# Designing a nanobody against a molybdenum-binding regulator

The target is a bacterial molybdenum-binding transcriptional regulator, or possibly one domain of it. The site is an exposed helix with a neighbouring loop and strands.

Target sequence: MSKASSKTAQLKPRFRITLHGEIALGPGKVDLLEAIGRTGSISAAAREIGLSYRRAWGMVDTMNQCFKSPLVARSKGGAGGGGAELTVLGQGVIDRYRTMETKALKTVQAEWKSLSKHLNTK

Starting nanobody: QVQLQESGGGLVQAGDSLRLSCAASGRTDSILFMGWFRQAPGKEREFVAGIYDFGGITHYADFVKGRFTISRDNVKNTVYLQMNSLKPEDTAVYYCAALPPDSLSIYSGANAYWGQGTQVTVSS

Predicted starting complex, target first:
């Protein structure tokens, strides 16, 4: 996971949606979906965000099983013989998840400001 | 299975506004995303704007630049495209599109249900 500049403290919401004991969606899985959208390939997406190919496929498989329609589908073309694309649902899931993060941060700004003044930023 | 009826096109002058409507009927429970594409003569069909059925999440093409606003009435299964500050280059046939969840891209319209199109003509 790449780090943002750590000159100041940051609050990062990390929502996890669970279903039947599985994590249907979480921060790592949304990062992977976004990388698949950028690269058109599960293997390239995995490299971009620092995951093994086997783990990235397992995450895609879990997400596709947890939702009523697949989030990622295979497509023709792409380097290495097999491509991957986000479905309409896959893009919609990313969009909603990022919106939830933004709204959560806005909602708790006062509490965050109060807490953050006690952090040892030196 | 899904029928789309567009309305609201017409001839207007540059700077004018138009509101397009698209009413969906049939098996609308399978449609996750609705939107508008346009095609000018001699050009490829291009994405204009779209909206998801929940949360009101919207997507716009870069050329829109805040001039168009898409909205959705889920009771009527209708989407609207409010087009303000129209320019002659907006002249095109505007197509309503409806996409089920497993369609492969909101921007290409692959596997979309399509309306018949409504002509928008903007004169200088």
């Amino acid at each position: 996971m790449s780090k943002a500049s750590s000159k100041t403290a940051q609050l990062k919401p990390r929502f996890r949606i669970t279903l039947h004991g599985e994590i249907a969606l979480g921060p790592g899985k949304v990062d992977l979906l976004e990388a698949i959208g950028r690269t058109g390939s599960i293997s390239a997406a995995a490299r971009e965000i620092g995951l093994s190919y086997r783990r990235a496929w397992g995450m895609v498989d879990t997400m596709n099983q947890c939702f009523k329609s697949p989030l990622v589908a295979r497509s023709k073309g792409g380097a290495g013989g097999g491509g991957a694309e986000l479905t309409v649902l896959g893009q919609g899931v990313i969009d909603r998840y990022r919106t939830m993060e933004t709204k959560a941060l806005k909602t708790v700004q006062a509490e965050w400001k109060s807490l953050s003044k006690h952090l040892n930023t030196k | 299975q899904v029928q789309l009826q567009e309305s609201g096109g017409g001839l207007v002058q540059a700077g004018d506004s138009l509101r397009l409507s698209c009413a969906a009927s049939g098996r609308t429970d399978s449609i996750l995303f609705m939107g508008w594409f346009r095609q000018a003569p001699g050009k490829e069909r291009e994405f204009v704007a779209g909206i998801y059925d929940f949360g009101g999440i919207t997507h716009y093409a870069d050329f829109v630049k805040g001039r168009f606003t898409i909205s959705r009435d889920n009771v009527k299964n209708t989407v609207y495209l409010q087009m303000n500050s129209l320019k002659p280059e907006d002249t095109a046939v505007y197509y309503c599109a409806a996409l089920p969840p497993d369609s492969l891209s909101i921007y290409s319209g692959a596997n979309a249900y399509w309306g018949q199109g409504t002509q928008v003509t903007v004169s200088s």

Residues are numbered sequentially along each chain, without an antibody numbering scheme. All structures and binding effects here are computed predictions, not measurements.

The target helix presents hydrophobic Val88 and Leu89, then Gln91, Gly92 and the charged Asp95 and Arg96. The nanobody's CDR1 and CDR3 loops start at the hydrophobic end, while CDR2 extends toward the charges. Each round changes the nanobody and is compared with the best design so far.

## Round 1: Ile57→Gly and Ile106→Pro

Q: What do glycine in CDR2 and proline in CDR3 do?

A: The design is about as likely to bind, by the model, and neither change is kept. Ile57 rests against target Asp95 and Arg96, whereas glycine only grazes Asp95. Proline preserves the contact with target Val88. The bulk of Ile57 seems dispensable.

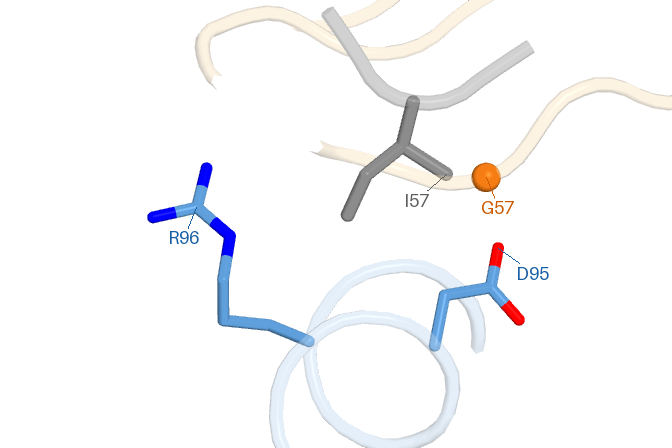
Ile57→Gly beside target Asp95 and Arg96, with the old side chain gray, the new orange and the target's residues blue. Dashes in these pictures mark polar contacts in a single prediction; the description keeps to bonds found in a majority of the models.

## Round 2: Pro101→Thr and Asp102→Ser

Q: How do two hydroxyl side chains fare in CDR3?

A: The model rates binding less likely and cannot place the variant reliably, so it is dropped. Pro101 makes backbone hydrogen bonds with target Val88 and Leu89, while Asp102 only brushes target Thr87. Proline's ring may hold the loop in shape for those bonds.

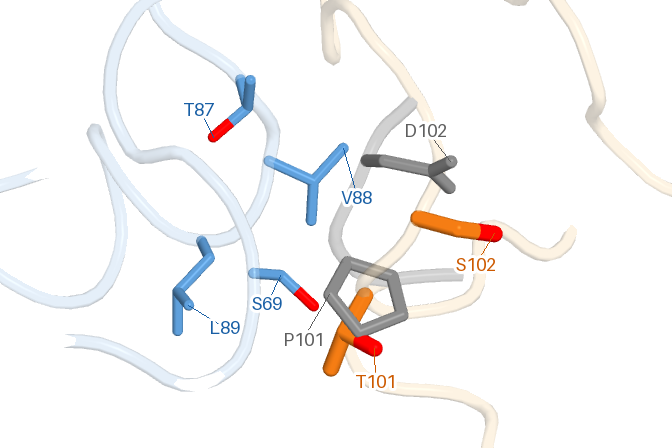
Pro101→Thr and Asp102→Ser near target Thr87, Val88 and Leu89.

## Round 3: Tyr52→His and Asp102→Asn

Q: What follows from a smaller ring in CDR2 and an amide in CDR3?

A: Binding becomes far less likely, by the model, with no dependable pose, and the pair is discarded. Tyr52 covers target Val88 and Gly92 and hydrogen-bonds to their backbone. Smaller, more polar histidine may cover that surface poorly.

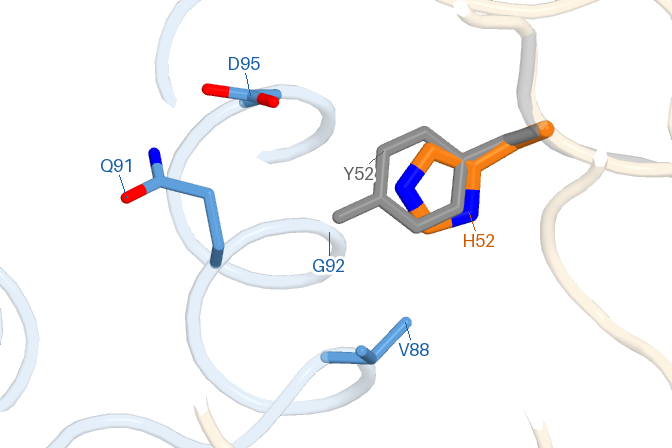
Tyr52→His, laid onto the earlier pose, by target Val88, Gln91, Gly92 and Asp95.

## Round 4: Phe33→Asp and Gly55→Asp

Q: What happens when CDR1 and CDR2 each gain an acid?

A: This variant is far less likely to bind, by the model, and is set aside without a trustworthy pose. Phe33 and Gly55 only skim target Val88 and Arg96, respectively, so contacts explain little. The loops' own shapes may suffer.

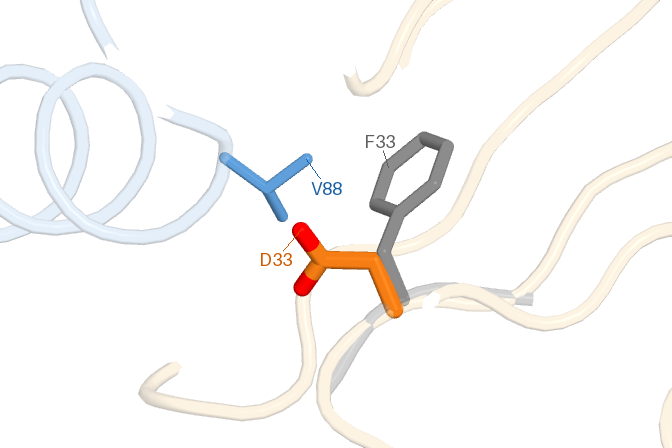
Phe33→Asp, laid onto the earlier pose, near target Val88.

## Round 5: Tyr52→Phe and Ser103→Ile

Q: What if CDR2 and CDR3 each lose a hydroxyl?

A: The design is more likely to bind, by the model, and becomes the best design so far. Phe52 gives up tyrosine's hydrogen bonds and lies against target Gln91 and Gly92. Ile103 keeps the backbone bond to target Val88 and offers it a more hydrophobic partner, a plausible benefit. The nanobody's Leu104 and Ile106 also gain contacts with target Ala73 and Gln91, respectively.

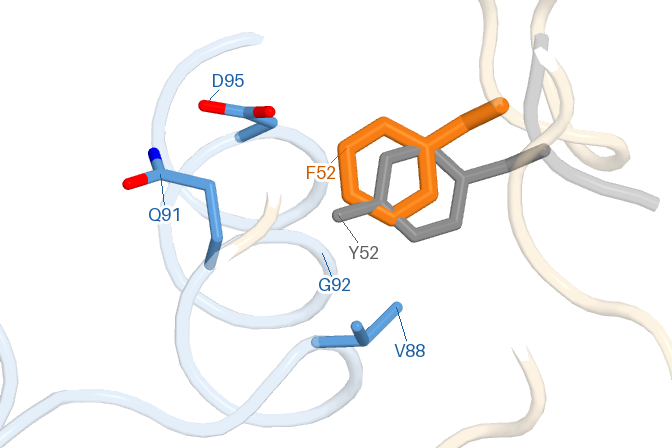
Tyr52→Phe beside target Val88, Gln91, Gly92 and Asp95.

## Round 6: Phe52→Ile and Phe54→Met

Q: How does CDR2 fare with two rings replaced by other hydrophobic groups?

A: By the model, binding is much less likely, and both rings stay. Ile52 still meets target Gln91 and Gly92, but Met54 loses Phe54's contact with target Gly92 and hardly reaches Arg96. Glycine leaves the helix backbone exposed, which may suit a flat ring at 52.

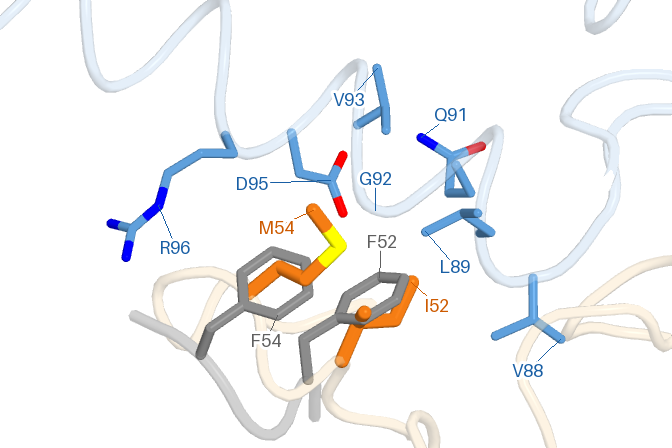
Phe52→Ile and Phe54→Met along the target helix from Val88 to Arg96.

## Round 7: Phe52→Val and Phe54→Gln

Q: What about valine and glutamine at those CDR2 positions?

A: The model makes this pair far less likely to bind, so it is rejected. Both residues leave target Gly92 and meet Asp95, where Gln54 forms a backbone hydrogen bond. The nanobody's Asp53 gains a salt bridge with target Arg96, but Leu104 loses target Ala73. New polar bonds apparently do not repay the lost packing.

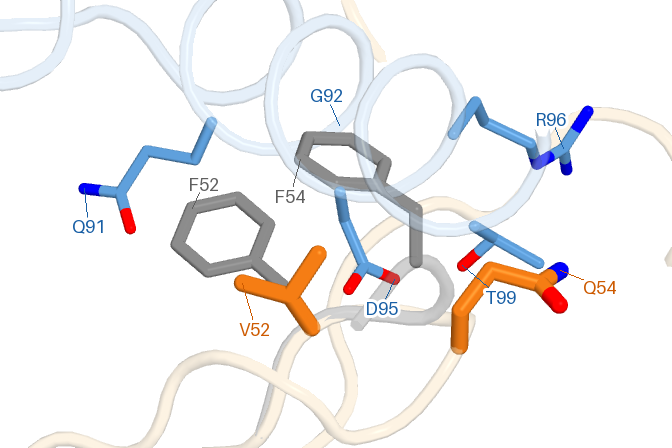
Phe52→Val and Phe54→Gln, with the old binder laid onto the new pose, near target Gly92, Asp95 and Arg96.

## Round 8: Phe52→Leu and Pro101→Val

Q: What do branched side chains do in CDR2 and CDR3?

A: The variant is much less likely to bind, by the model, lacks a reliable pose and is dropped. It removes both the ring over target Gly92 and the proline bonded to target Val88 and Leu89. Either loss could be responsible.

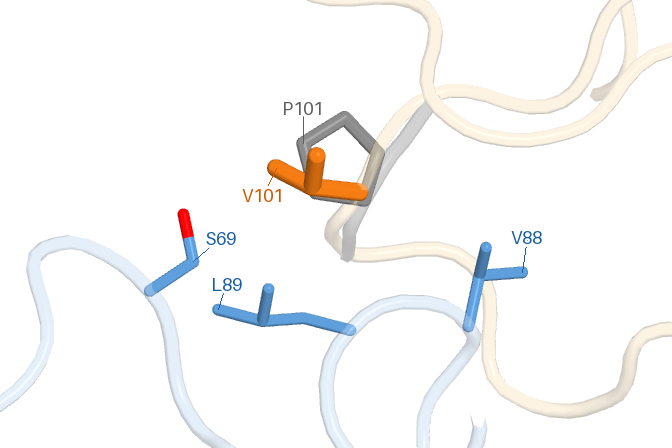
Pro101→Val near target Ser69, Val88 and Leu89.

## Round 9: Leu32→Phe and Leu104→Ile

Q: What comes of exchanging leucines in CDR1 and CDR3?

A: Binding is less likely, by the model, so the leucines remain. Phe32 still touches target Val88 and Leu89, and Ile104 adds target Glu85 to the Ala73 contact. The contacts do not explain the decline.

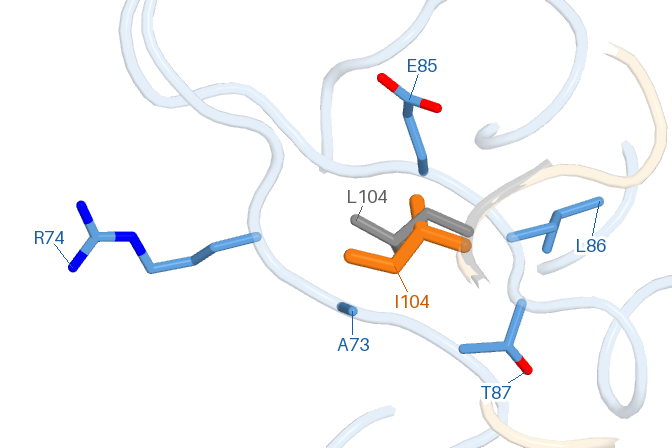
Leu104→Ile beside target Ala73, Arg74 and Glu85.

## Round 10: Phe52→Tyr and Asp102→Thr

Q: What if CDR2 regains its tyrosine while CDR3 takes a threonine?

A: The modelled likelihood of binding hardly moves, and neither change is adopted. Tyr52 restores hydrogen bonds to the backbone of target Val88 and Gly92, while Thr102 remains peripheral. The hydroxyl seems optional, hinting that Ile103 drove the gain in round 5.

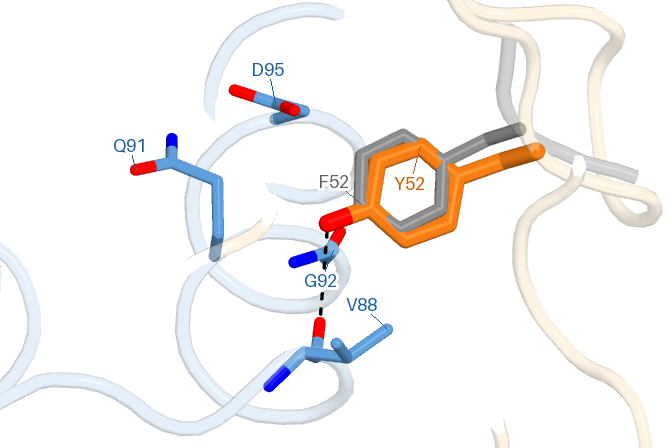
Phe52→Tyr beside target Val88, Gln91, Gly92 and Asp95.

## Round 11: Phe54→Glu and Asp102→Asn

Q: What happens when CDR2 gains a negative charge and CDR3 loses one?

A: The model finds binding more likely, making this the best design so far. Glu54 loses target Gly92 but stays against Arg96, whose positive charge may suit it, although no salt bridge appears. Asn102 still just grazes target Thr87. Its tolerance here points toward histidine as the problem in round 3.

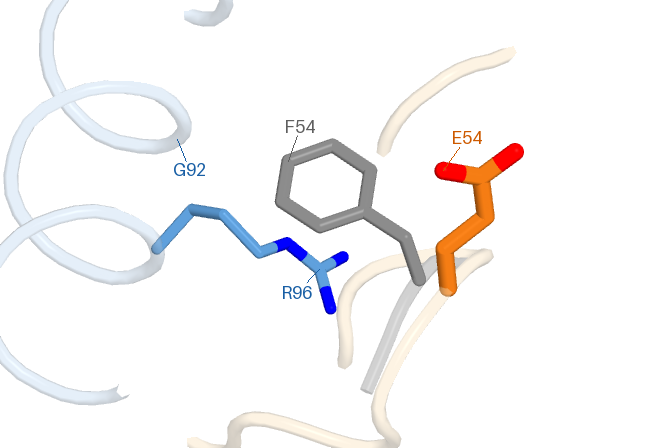
Phe54→Glu near target Gly92 and Arg96.

## Round 12: Ile57→Ser and Ala110→Lys

Q: How do serine in CDR2 and lysine in CDR3 fare?

A: They leave the design far less likely to bind, by the model, and are not kept. Ile57 lies against target Asp95 and Arg96, while Ala110 has no lasting target contact. With no credible new pose, the cause is unclear.

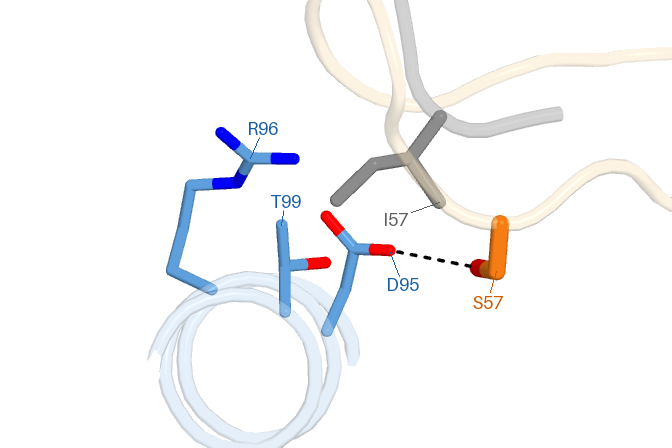
Ile57→Ser near target Asp95, Arg96 and Thr99.

## Round 13: Glu54→Phe and Ile57→Tyr

Q: What do two added aromatic rings do in CDR2?

A: Binding is far less likely, by the model, and the pair is discarded. Phe54 still meets target Arg96, and Tyr57 adds target Thr99 to the Asp95 and Arg96 contacts. Losing the acid, or crowding this charged patch with rings, may outweigh the extra contact.

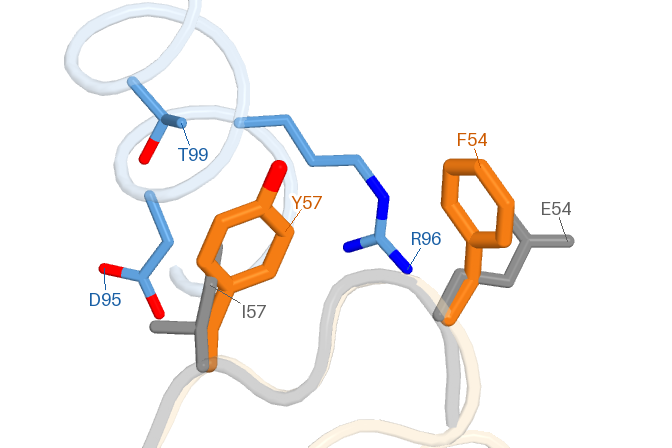
Ile57→Tyr and Glu54→Phe beside target Asp95, Arg96 and Thr99.

## Round 14: Leu32→Val and Gly55→Phe

Q: What if a CDR1 side chain shrinks while one in CDR2 grows?

A: The model judges binding much less likely, so neither change survives. Shorter Val32 keeps target Val88 but loses Leu89, and Phe55, like glycine, finds no steady partner. The nanobody's Pro101 gains packing, but Leu104 and Ile106 lose target Ala73 and Gln91, suggesting a shifted fit.

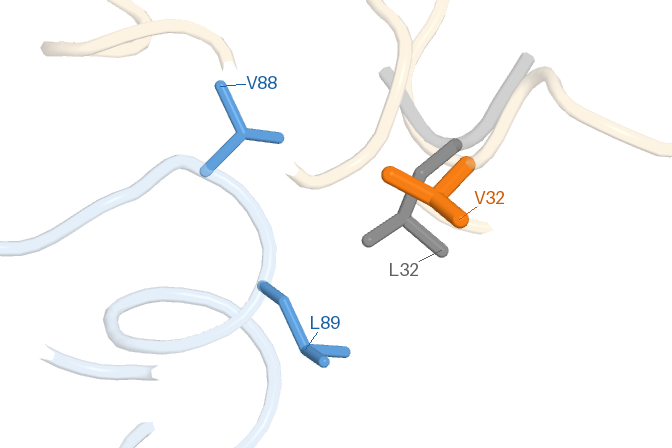
Leu32→Val beside target Val88 and Leu89.

## Round 15: Asp53→Ser and Ile57→Ser

Q: What is the effect of two serines in CDR2?

A: This design is more likely to bind, by the model, and is now the best design so far. Ser57 gives up target Arg96 but hydrogen-bonds to Asp95, a natural partner for a hydroxyl. Position 53 has no steady contact either way, and Phe52 gains target Val88. Ser57 also appears in round 12, so either Lys110 hurts there or Ser57 needs Ser53.

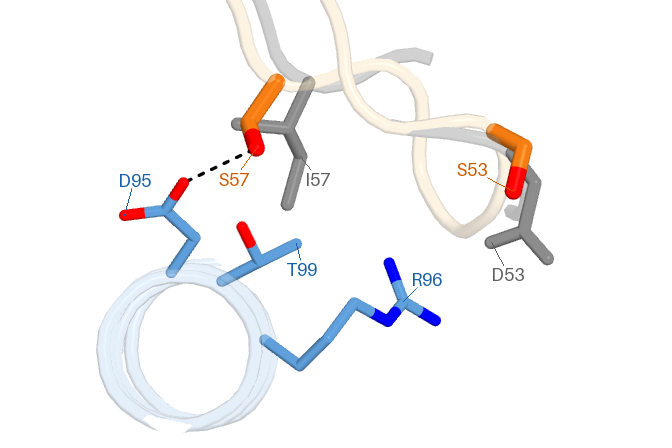
Ile57→Ser and Asp53→Ser near target Asp95, Arg96 and Thr99.

## Round 16: Leu32→Ala and Phe52→His

Q: How do alanine in CDR1 and histidine in CDR2 perform?

A: By the model, the variant is far less likely to bind, and it is dropped. His52 hydrogen-bonds to target Asp95 and the backbone of Val88 and Gly92, but stops packing against Val88. Ala32 loses target Leu89 and scarcely reaches Val88. Uncovering this hydrophobic patch probably costs more than the bonds return.

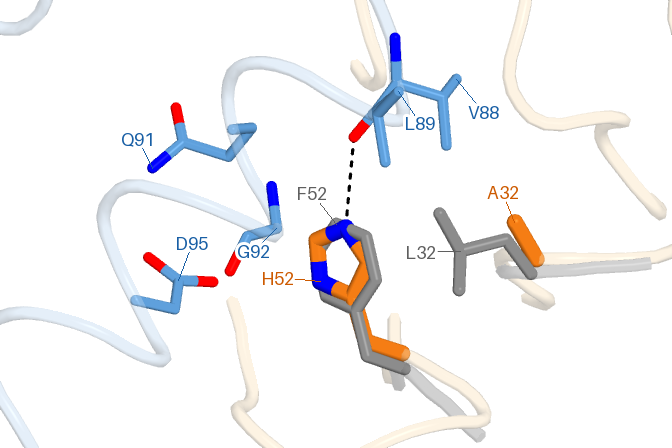
Phe52→His and Leu32→Ala near target Val88, Leu89, Gly92 and Asp95.

## Round 17: Pro101→Arg and Ser105→Thr

Q: What do two larger side chains do in CDR3?

A: The modelled chance of binding falls sharply, so both are rejected. Arg101 reaches target Ser69 and keeps the backbone bond to Leu89, but loses the one to Val88. Thr105 loses serine's backbone bond to target Leu86. Both may disturb the loop's alignment.

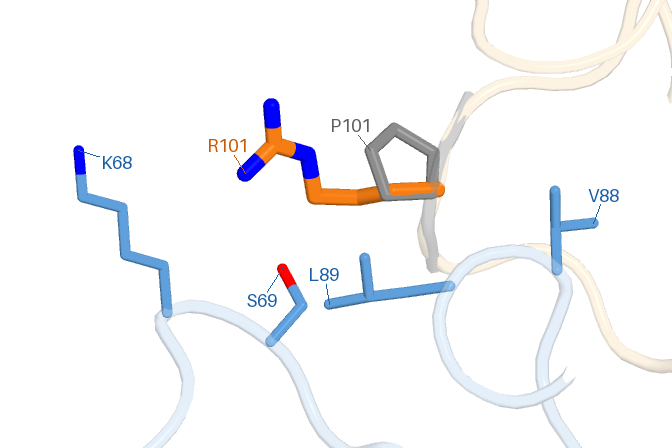
Pro101→Arg near target Lys68, Ser69, Val88 and Leu89.

## Round 18: His59→Thr and Ile106→Phe

Q: What if CDR2 loses a ring and CDR3 gains one?

A: Binding is much less likely, by the model, no convincing pose emerges, and the pair is dropped. His59 touches target Gln91 and hydrogen-bonds to Asp95, while Ile106 sits against target Val88 and Gln91. Threonine may be too short, or phenylalanine too bulky.

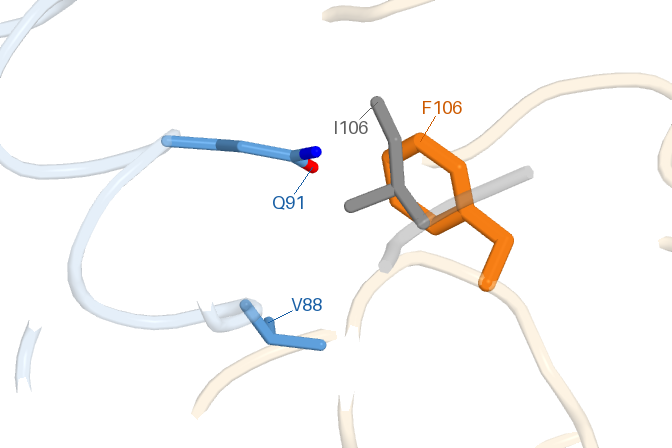
Ile106→Phe beside target Val88 and Gln91.

## What this target wants from a binder

The best design overall comes from round 15 and carries Tyr52→Phe, Asp53→Ser, Phe54→Glu, Ile57→Ser, Asp102→Asn and Ser103→Ile. By the model, it is far more likely to bind than the start, with a confidently predicted interface.

Final nanobody: QVQLQESGGGLVQAGDSLRLSCAASGRTDSILFMGWFRQAPGKEREFVAGIFSEGGSTHYADFVKGRFTISRDNVKNTVYLQMNSLKPEDTAVYYCAALPPNILSIYSGANAYWGQGTQVTVSS

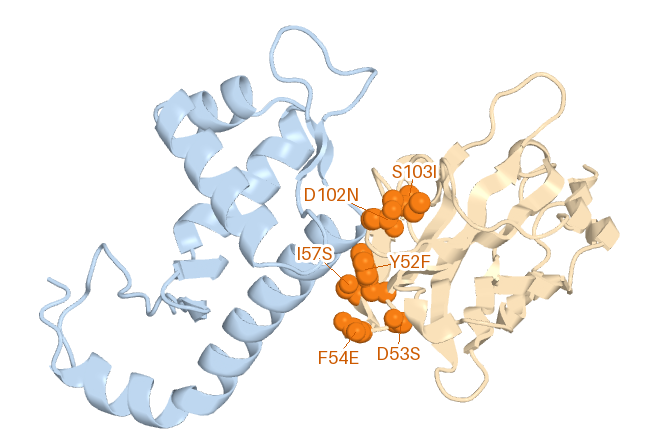
The final complex, target pale blue and binder pale orange, with side chains that differ from the start as orange spheres.

The predictions favor surrounding target Val88 with hydrophobic side chains: the nanobody's Leu32, Leu99, Ile103 and Ile106, plus phenylalanine or tyrosine at 52 over target Gly92. They favor a CDR3 whose Pro101, Ile103 and Ser105 make backbone bonds to target Leu86, Val88 and Leu89, with Leu104 against the strands.

At the charged end, they favor polar partners, with Ser57 and His59 bonding to target Asp95. Glu54 accompanies a gain, though its contact with target Arg96 is not evident in the final interface.

Because the changes come in pairs, individual blame remains uncertain. Still, the predictions argue against shrinking the nanobody's Leu32, putting histidine or an aliphatic residue at 52, replacing Gly55 or Pro101, and trading hydrophobic cover for extra polar bonds.